Swapping side chains in a minibinder against a bacterial HAD family hydrolase

The binder covers a mixed surface on this bacterial HAD family hydrolase: a short strand and its adjoining loops, flanked by helices bearing aromatic and polar side chains. The minibinder, 72 residues long, lays an extended loop along that strand and brings its own strands against the neighbouring surface. All structures and binding outcomes here are computed, and none is measured.

Target sequence: MSNKKIYAFDVDDTLEISKGPVPVGELRRLRLEGHVVGLCGNWAVFTNAVPGWENLVSFLGPVGTSKEEFLRQIKKYCKANEYILVGNDPAVFGGSNDRGAASAAGWRFIQEQNFANGER

Starting binder sequence: NSKFNFIFFKRDDLPLEKLKDEDGDDIVITLKREDDIVYIRFKRENGEVVQEIEIDKKTKEVKDNGKEIKLQ

Here is the predicted structure of the unmutated complex.
């Protein structure tokens, strides 16, 4: 476990259960490889749709705060070699800015489609 | 605003840093299911609940200390 990473996944338009390209099984695979996996987004969609979700993810949020602040808090309590947010990089207008939140909190950003294509 | 803006689930592979409240007291998170509602409680070692999150699986509402919150 010397190369532990922490992955946070957006839900809507990122995970397959909410119209995204990332299968839930990939989260399970990351955990089997020794990484910490959690959610950063509309996580109640996941908890409602995925049986045994509490055994698959180690953290959920945000709760009543911004994605940026939530990601900062994860770094405060969870030590790892790397912190990765997998999420959407939507068009300028109207979309969530997962890339911006990750950058501001010191997390590496991977666009959801690139993660689905094998980027880690 | 809540004291905690995230939920950790204690596992063997979870981070080593302990959750603490503003006074430095240890906090544990417990999960309890009652019908269609999941209760997530942040507790001091003496059992005092300092924050409670409710997930209603039927309505998909999430409450933080009784106040409905919206997720992004």
């Amino acid at each position: 476990m010397s190369n532990k990473k922490i992955y946070a996944f957006d839900v809507d338009d990122t995970l397959e259960i909410s119209k995204g390209p990332v299968p839930v099984g990939e989260l399970r695979r990351l955990r089997l490889e020794g990484h910490v996996v959690g959610l950063c987004g509309n996580w109640a969609v996941f908890t409602n749709a995925v049986p045994g979700w509490e055994n698959l993810v180690s953290f959920l949020g945000p709760v009543g705060t911004s994605k940026e602040e939530f990601l900062r808090q994860i770094k405060k309590y969870c030590k790892a070699n790397e912190y990765i947010l997998v999420g959407n990089d939507p068009a300028v207008f109207g979309g969530s800015n997962d890339r911006g939140a990750a950058s501001a909190a010191g997390w590496r950003f991977i666009q959801e489609q690139n993660f689905a294509n094998g980027e880690r | 605003n809540s004291k905690f803006n995230f939920i950790f689930f204690k596992r063997d592979d979870l981070p080593l840093e302990k959750l603490k409240d503003e006074d430095g007291d240890d906090i544990v998170i417990t999960l309890k299911r009652e019908d269609d509602i999941v209760y997530i409680r942040f507790k001091r070692e003496n059992g005092e609940v300092v924050q409670e999150i409710e997930i209603d699986k039927k309505t998909k509402e999430v409450k933080d200390n009784g106040k409905e919150i919206k997720l992004q």

Each variant is made from, and compared with, the best design so far, called the current lead. Initially that is the starting binder.

The first variant swaps I to L at position 7, L to F at position 31 and R to L at position 33, and is predicted to bind far worse. Binder L7 keeps the old contacts with target W43, L60 and V63. Binder F31 leaves target W53 for E54, while position 33 loses its salt bridge to that glutamate. With the swaps made together, none can be singled out.

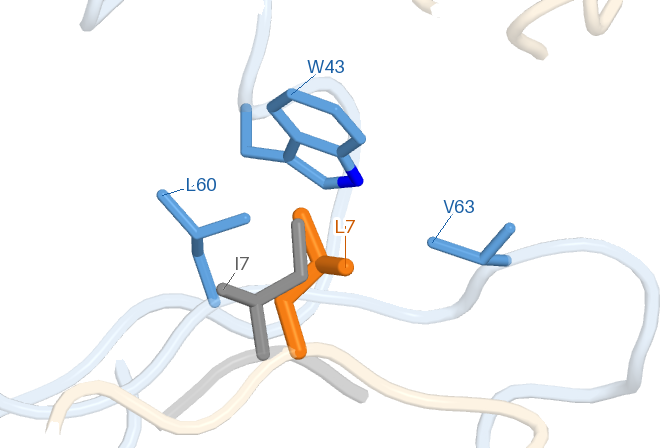
The I to L swap at position 7, with the old side chain gray, the new one orange and target W43, L60 and V63 blue. Only one of the repeated predictions is pictured each time, with dashes for its possible hydrogen bonds; only those that persist from model to model count as bonds in the text.

With L to Q at position 71, the binder is predicted to bind much worse. The leucine rests against target N42, W43 and A44, whereas glutamine retains only W43. A polar amide is probably a poor substitute for a branched hydrocarbon on this largely nonpolar patch.

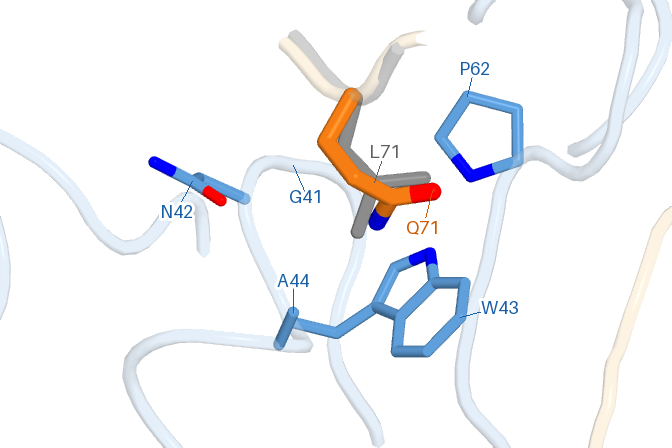
The L to Q swap at position 71, beside target N42, W43 and A44.

Pairing F to L at position 6 with L to F at position 71 gives a variant predicted to bind far worse. Binder L6 holds target F70 and Q73 but trades Y77 for I74, while binder F71 keeps the leucine's partners. Losing an aromatic neighbour for target Y77 may matter, though either swap could be responsible.

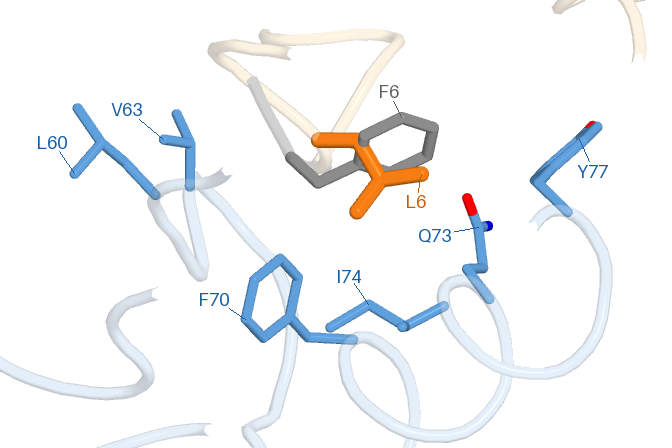
The F to L swap at position 6, among target F70, Q73, I74 and Y77.

Next come F to L at position 9 and R to H at position 33. This variant is predicted to bind better and becomes the current lead. Binder L9 keeps the backbone hydrogen bond to target S58 and the contact with W53, exchanging L60 for E54 and V57. Binder H33 only grazes target W53 and E54, so the old salt bridge appears dispensable. Leucine may fit more comfortably here, but the swaps share the credit.

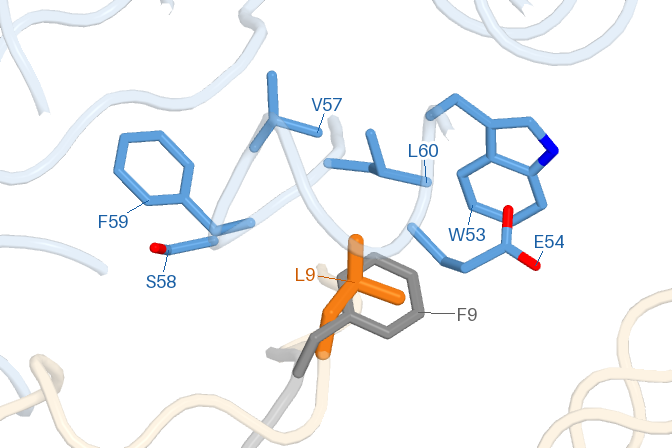
The F to L swap at position 9, with target W53, E54, V57, S58 and L60.

A variant with N to S at position 5, R to H at position 11 and P to E at position 15 is predicted to bind worse. Binder S5 adds hydrogen bonds to target T65 and Q73. Binder H11 removes a positive charge near target R31 and bonds to the backbone of E54 and V57, while binder E15, like the proline, hardly reaches the target. These seemingly helpful contacts do not explain the decline.

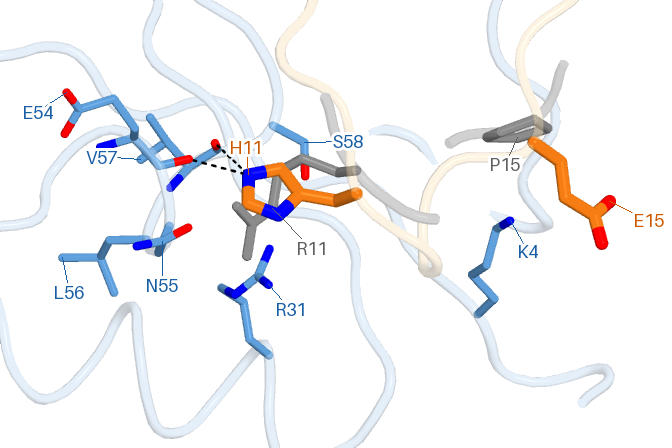
The swaps R to H at position 11 and P to E at position 15, near target K4, R31, E54, N55, V57 and S58.

Combining N to P at position 5, I to V at position 7 and K to S at position 60 yields a variant predicted to bind better, and all three swaps carry forward. Binder P5 and V7 preserve the backbone bonds to target V63 and L60 respectively, although valine gives up W43 and V63. Binder S60 meets target A44 and hydrogen bonds to N48, both of which lysine only brushed. The backbone at binder positions 56 and 57 also bonds to N48. Serine may allow a closer approach and proline may stiffen the loop, but neither effect is isolated.

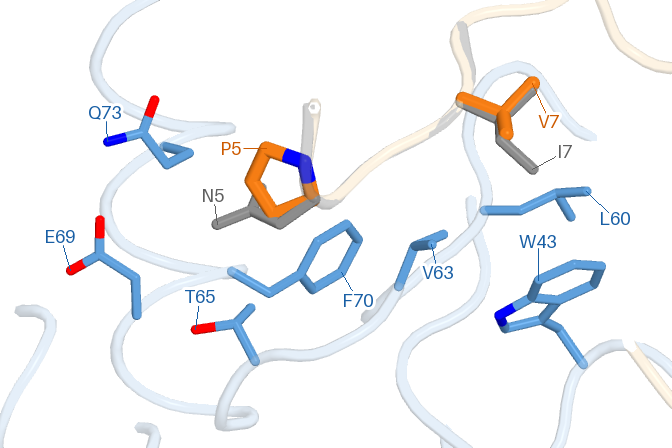
The swaps N to P at position 5 and I to V at position 7, alongside target W43, L60, V63 and T65.

Changing L to F at position 9 and V to I at position 62 produces a variant predicted to bind much worse. Binder F9 loses the backbone bond to target S58 and moves onto F59, I74 and C78, while binder F8 loses F59 and I74. Binder I62 adds target A44 to its W43 contact. The loop seems to have slipped, though phenylalanine at position 9 did not cause this in the starting binder.

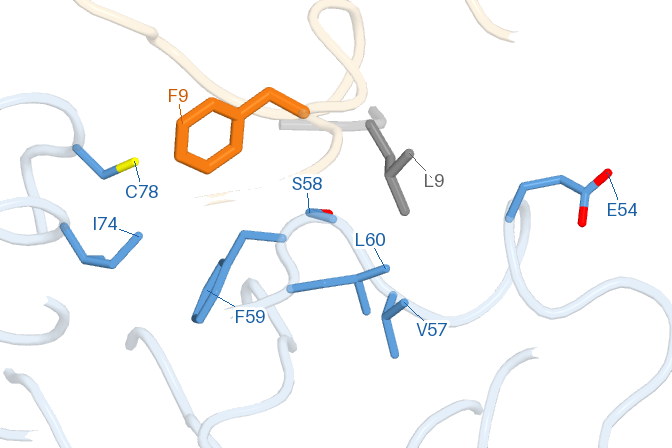
The L to F swap at position 9, with target V57, S58, F59, I74 and C78.

After N to S at position 1, the binder is predicted to bind about as well, and the current lead stays. Neither residue makes lasting contact with the target, which fits an exposed chain end.

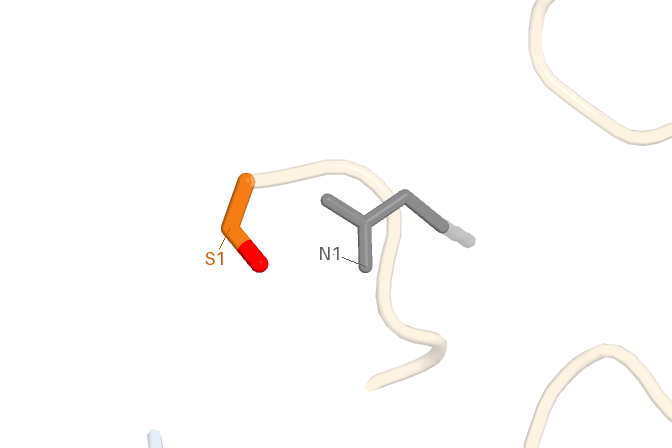
The N to S swap at position 1, with the old binder overlaid on the new pose and no target residue close enough to draw.

The variant with L to R at position 31 is predicted to bind far worse. The arginine still touches target W53 and gains a salt bridge to E54, but binder H33 loses its hold on both, and binder L9 loses target V57. A long, charged side chain apparently disturbs its neighbours more than the salt bridge repays.

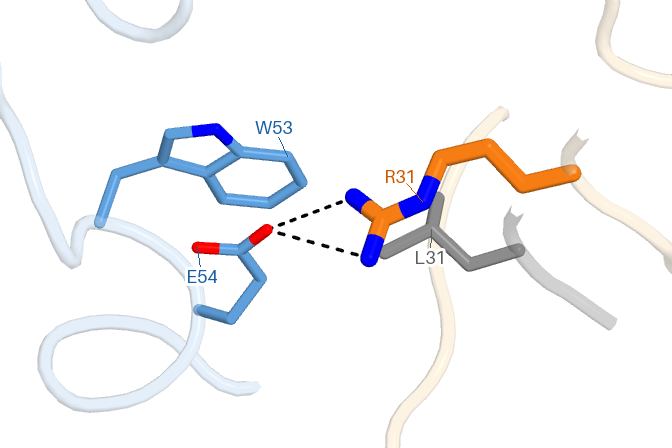
The L to R swap at position 31, next to target W53 and E54.

Swapping R to N at position 11 gives a variant predicted to bind better, which becomes the current lead. By this stage the arginine has no persistent target contact. Asparagine hydrogen bonds to the backbone of target E54 and V57 and lies against N55 and S58, and binder D12 gains contacts with target V36 and S58. A short, neutral amide plausibly settles the loop near positively charged target R31. Histidine made the same backbone bonds in an earlier, unretained combination, so those bonds alone guarantee nothing.

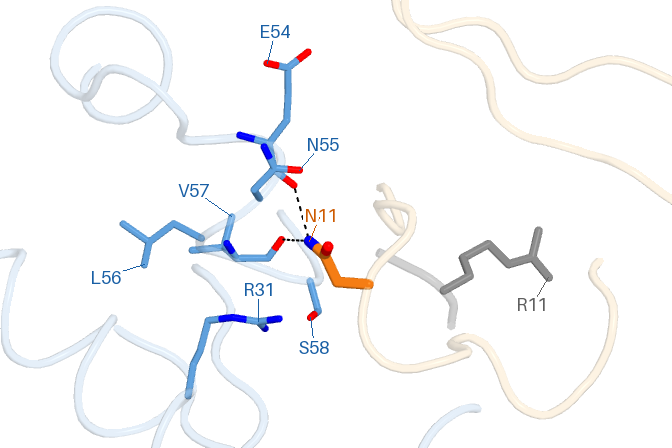
The R to N swap at position 11, with the old binder overlaid on the new pose, near target R31, E54, N55, V57 and S58.

Together, L to K at position 14, K to R at position 57 and L to V at position 71 make a variant predicted to bind much worse. Binder K14 abandons target V36 and C78, binder R57 loses the backbone bond to target N48, and binder V71 no longer reaches target A44. Any of these losses could contribute.

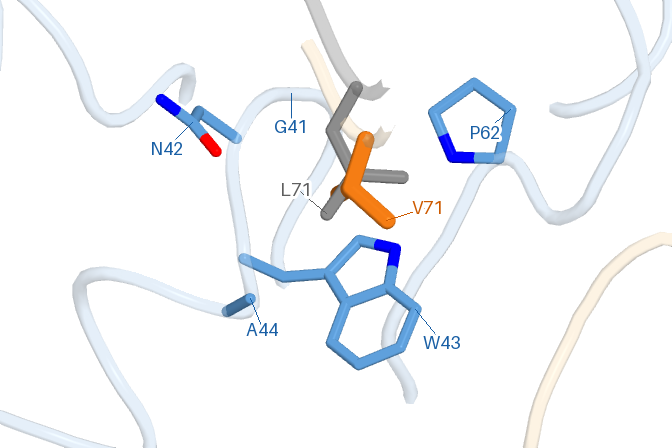
The L to V swap at position 71, beside target N42, W43 and A44.

With D to Q at position 56, the design is predicted to bind far worse. The backbone bond to target N48 survives, so local contacts do not explain the result. Farther away, binder D12 loses target V36 and its salt bridge to R31, which binder D13 takes over, suggesting an indirect effect.

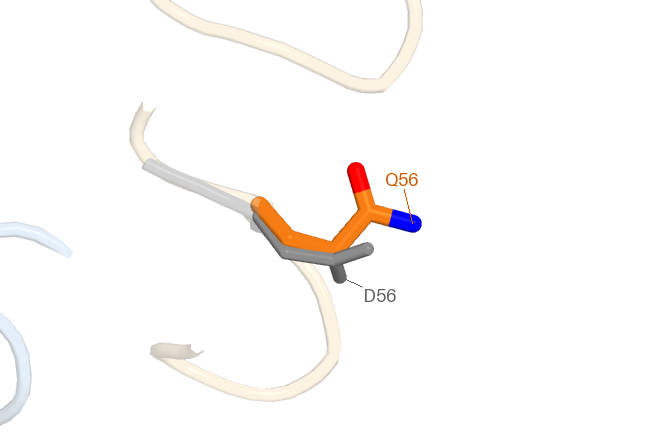
The D to Q swap at position 56, with no target residue close enough to draw.

The swaps I to A at position 53 and D to N at position 56 give a variant predicted to bind much worse. Binder A53 no longer reaches target V63, and binder N56 loses the backbone bond to target N48. Binder L9 and N11 also let go of target E54, so the disturbance spreads beyond either site.

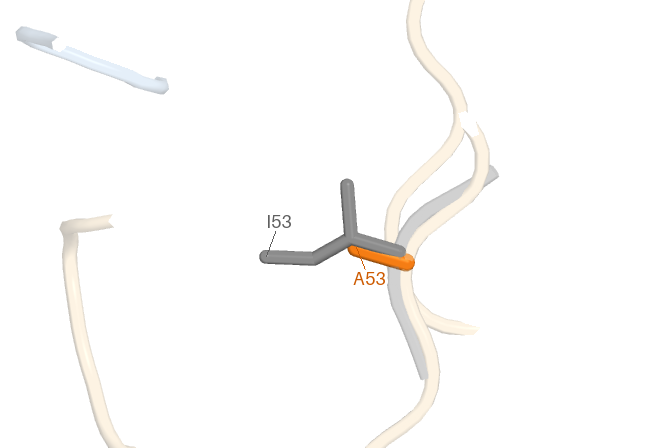
The I to A swap at position 53, with the old binder overlaid on the new pose and no target residue close enough to draw.

Made alone, I to R at position 53 leaves the binder predicted to bind far worse. Arginine only skims target V63, the binder shifts, and its F8 loses target I74, Y77 and C78. Together with the alanine variant, this suggests that isoleucine's nonpolar bulk helps keep the binder seated.

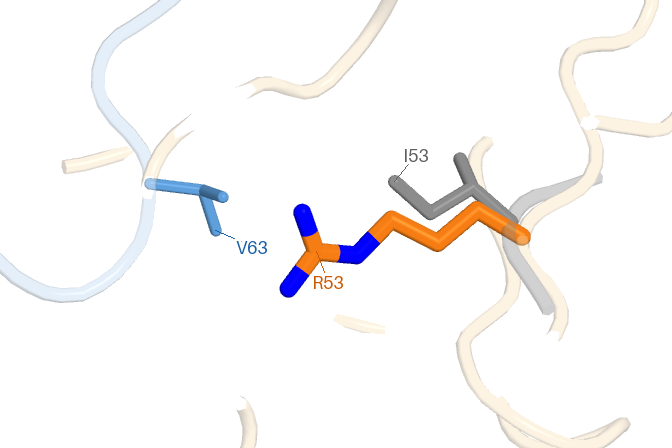
The I to R swap at position 53, with the old binder overlaid on the new pose, near target V63.

A variant carrying L to N at position 9 and E to D at position 17 is predicted to bind much worse. Binder N9 bonds to the backbone of target E54 but forfeits leucine's packing and the backbone bond to S58. Binder position 17 merely loses a faint contact with target Y77, making position 9 the likelier, though unproven, cause.

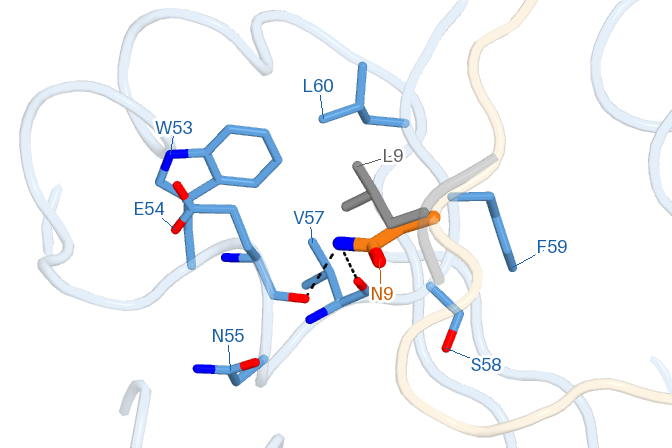
The L to N swap at position 9, with target W53, E54, V57 and S58.

With E to Y at position 17 and V to I at position 62, the variant is predicted to bind far worse. Binder Y17 gains a backbone bond to target Y77 and touches both it and K79, while binder I62 again adds target A44. However, binder D12, L14 and P15 lose target V36, C78 and Y77 respectively. The new contacts may come at the loop's expense, and isoleucine at position 62 remains an untested suspect on its own.

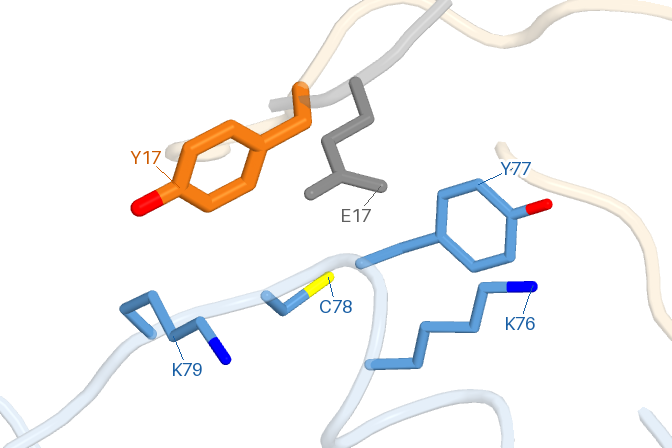
The E to Y swap at position 17, beside target Y77, C78 and K79.

Swapping L to S at position 9 and N to Y at position 11 gives a variant predicted to bind much worse. Binder S9 hydrogen bonds to the backbone of target V57 and S58 but leaves W53 uncovered by this position. Binder Y11 touches target E54 and N55 without asparagine's backbone bonds, and binder D12 loses target R31, V36 and S58. Both swaps plausibly contribute.

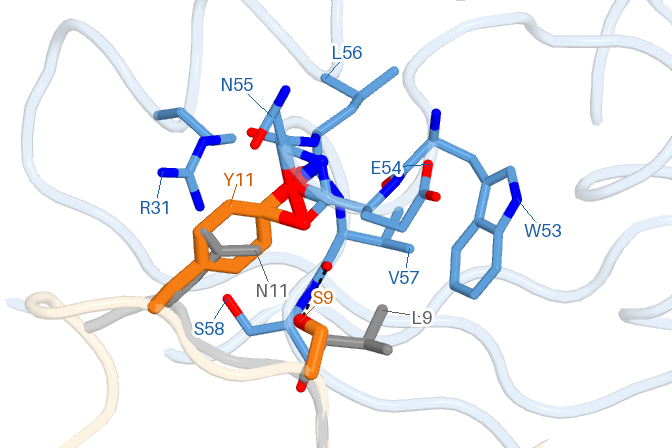
The swaps L to S at position 9 and N to Y at position 11, among target R31, W53, E54, N55, V57 and S58.

The best design overall is the lead obtained with R to N at position 11. It carries P5, V7, L9, N11, H33 and S60, has a confidently modelled interface, and is predicted to bind far better than the starting binder.

Final binder sequence: NSKFPFVFLKNDDLPLEKLKDEDGDDIVITLKHEDDIVYIRFKRENGEVVQEIEIDKKTSEVKDNGKEIKLQ

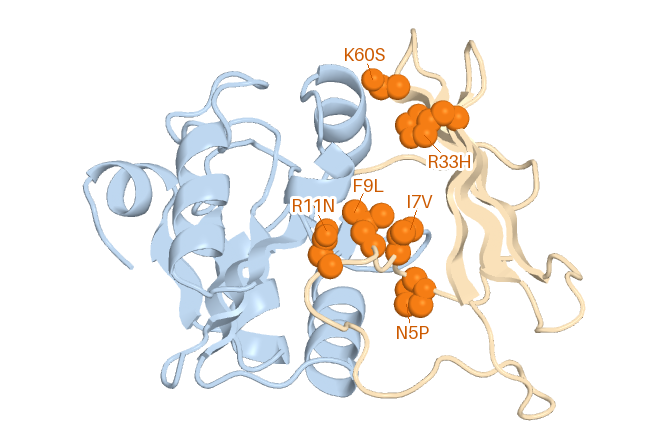
The final complex, with the target pale blue, the binder pale orange and side chains that differ from the start shown as orange spheres.

Against this target, the predictions favor an extended loop whose backbone at binder positions 5, 7 and 9 pairs with target V63, L60 and S58. Binder F6 and F8 supply aromatic rings against the target surface around F70, I74 and Y77. Leucine suits binder positions 9 and 31, by target W53, and position 14, by V36 and C78. Binder I53 and L71 provide branched nonpolar cover for target V63 and W43 respectively.

At the polar edges, the predictions favor compact side chains: binder N11 against the target backbone, D12 opposite target R31, and S60 by target N48, with binder D56 left in place. Support is firmest at binder positions 11, 31, 53, 56 and 71, where swaps were tested alone. Avoid putting polar or charged residues at the nonpolar anchors, and be wary of an added salt bridge or hydrogen bond that costs neighbouring residues their contacts.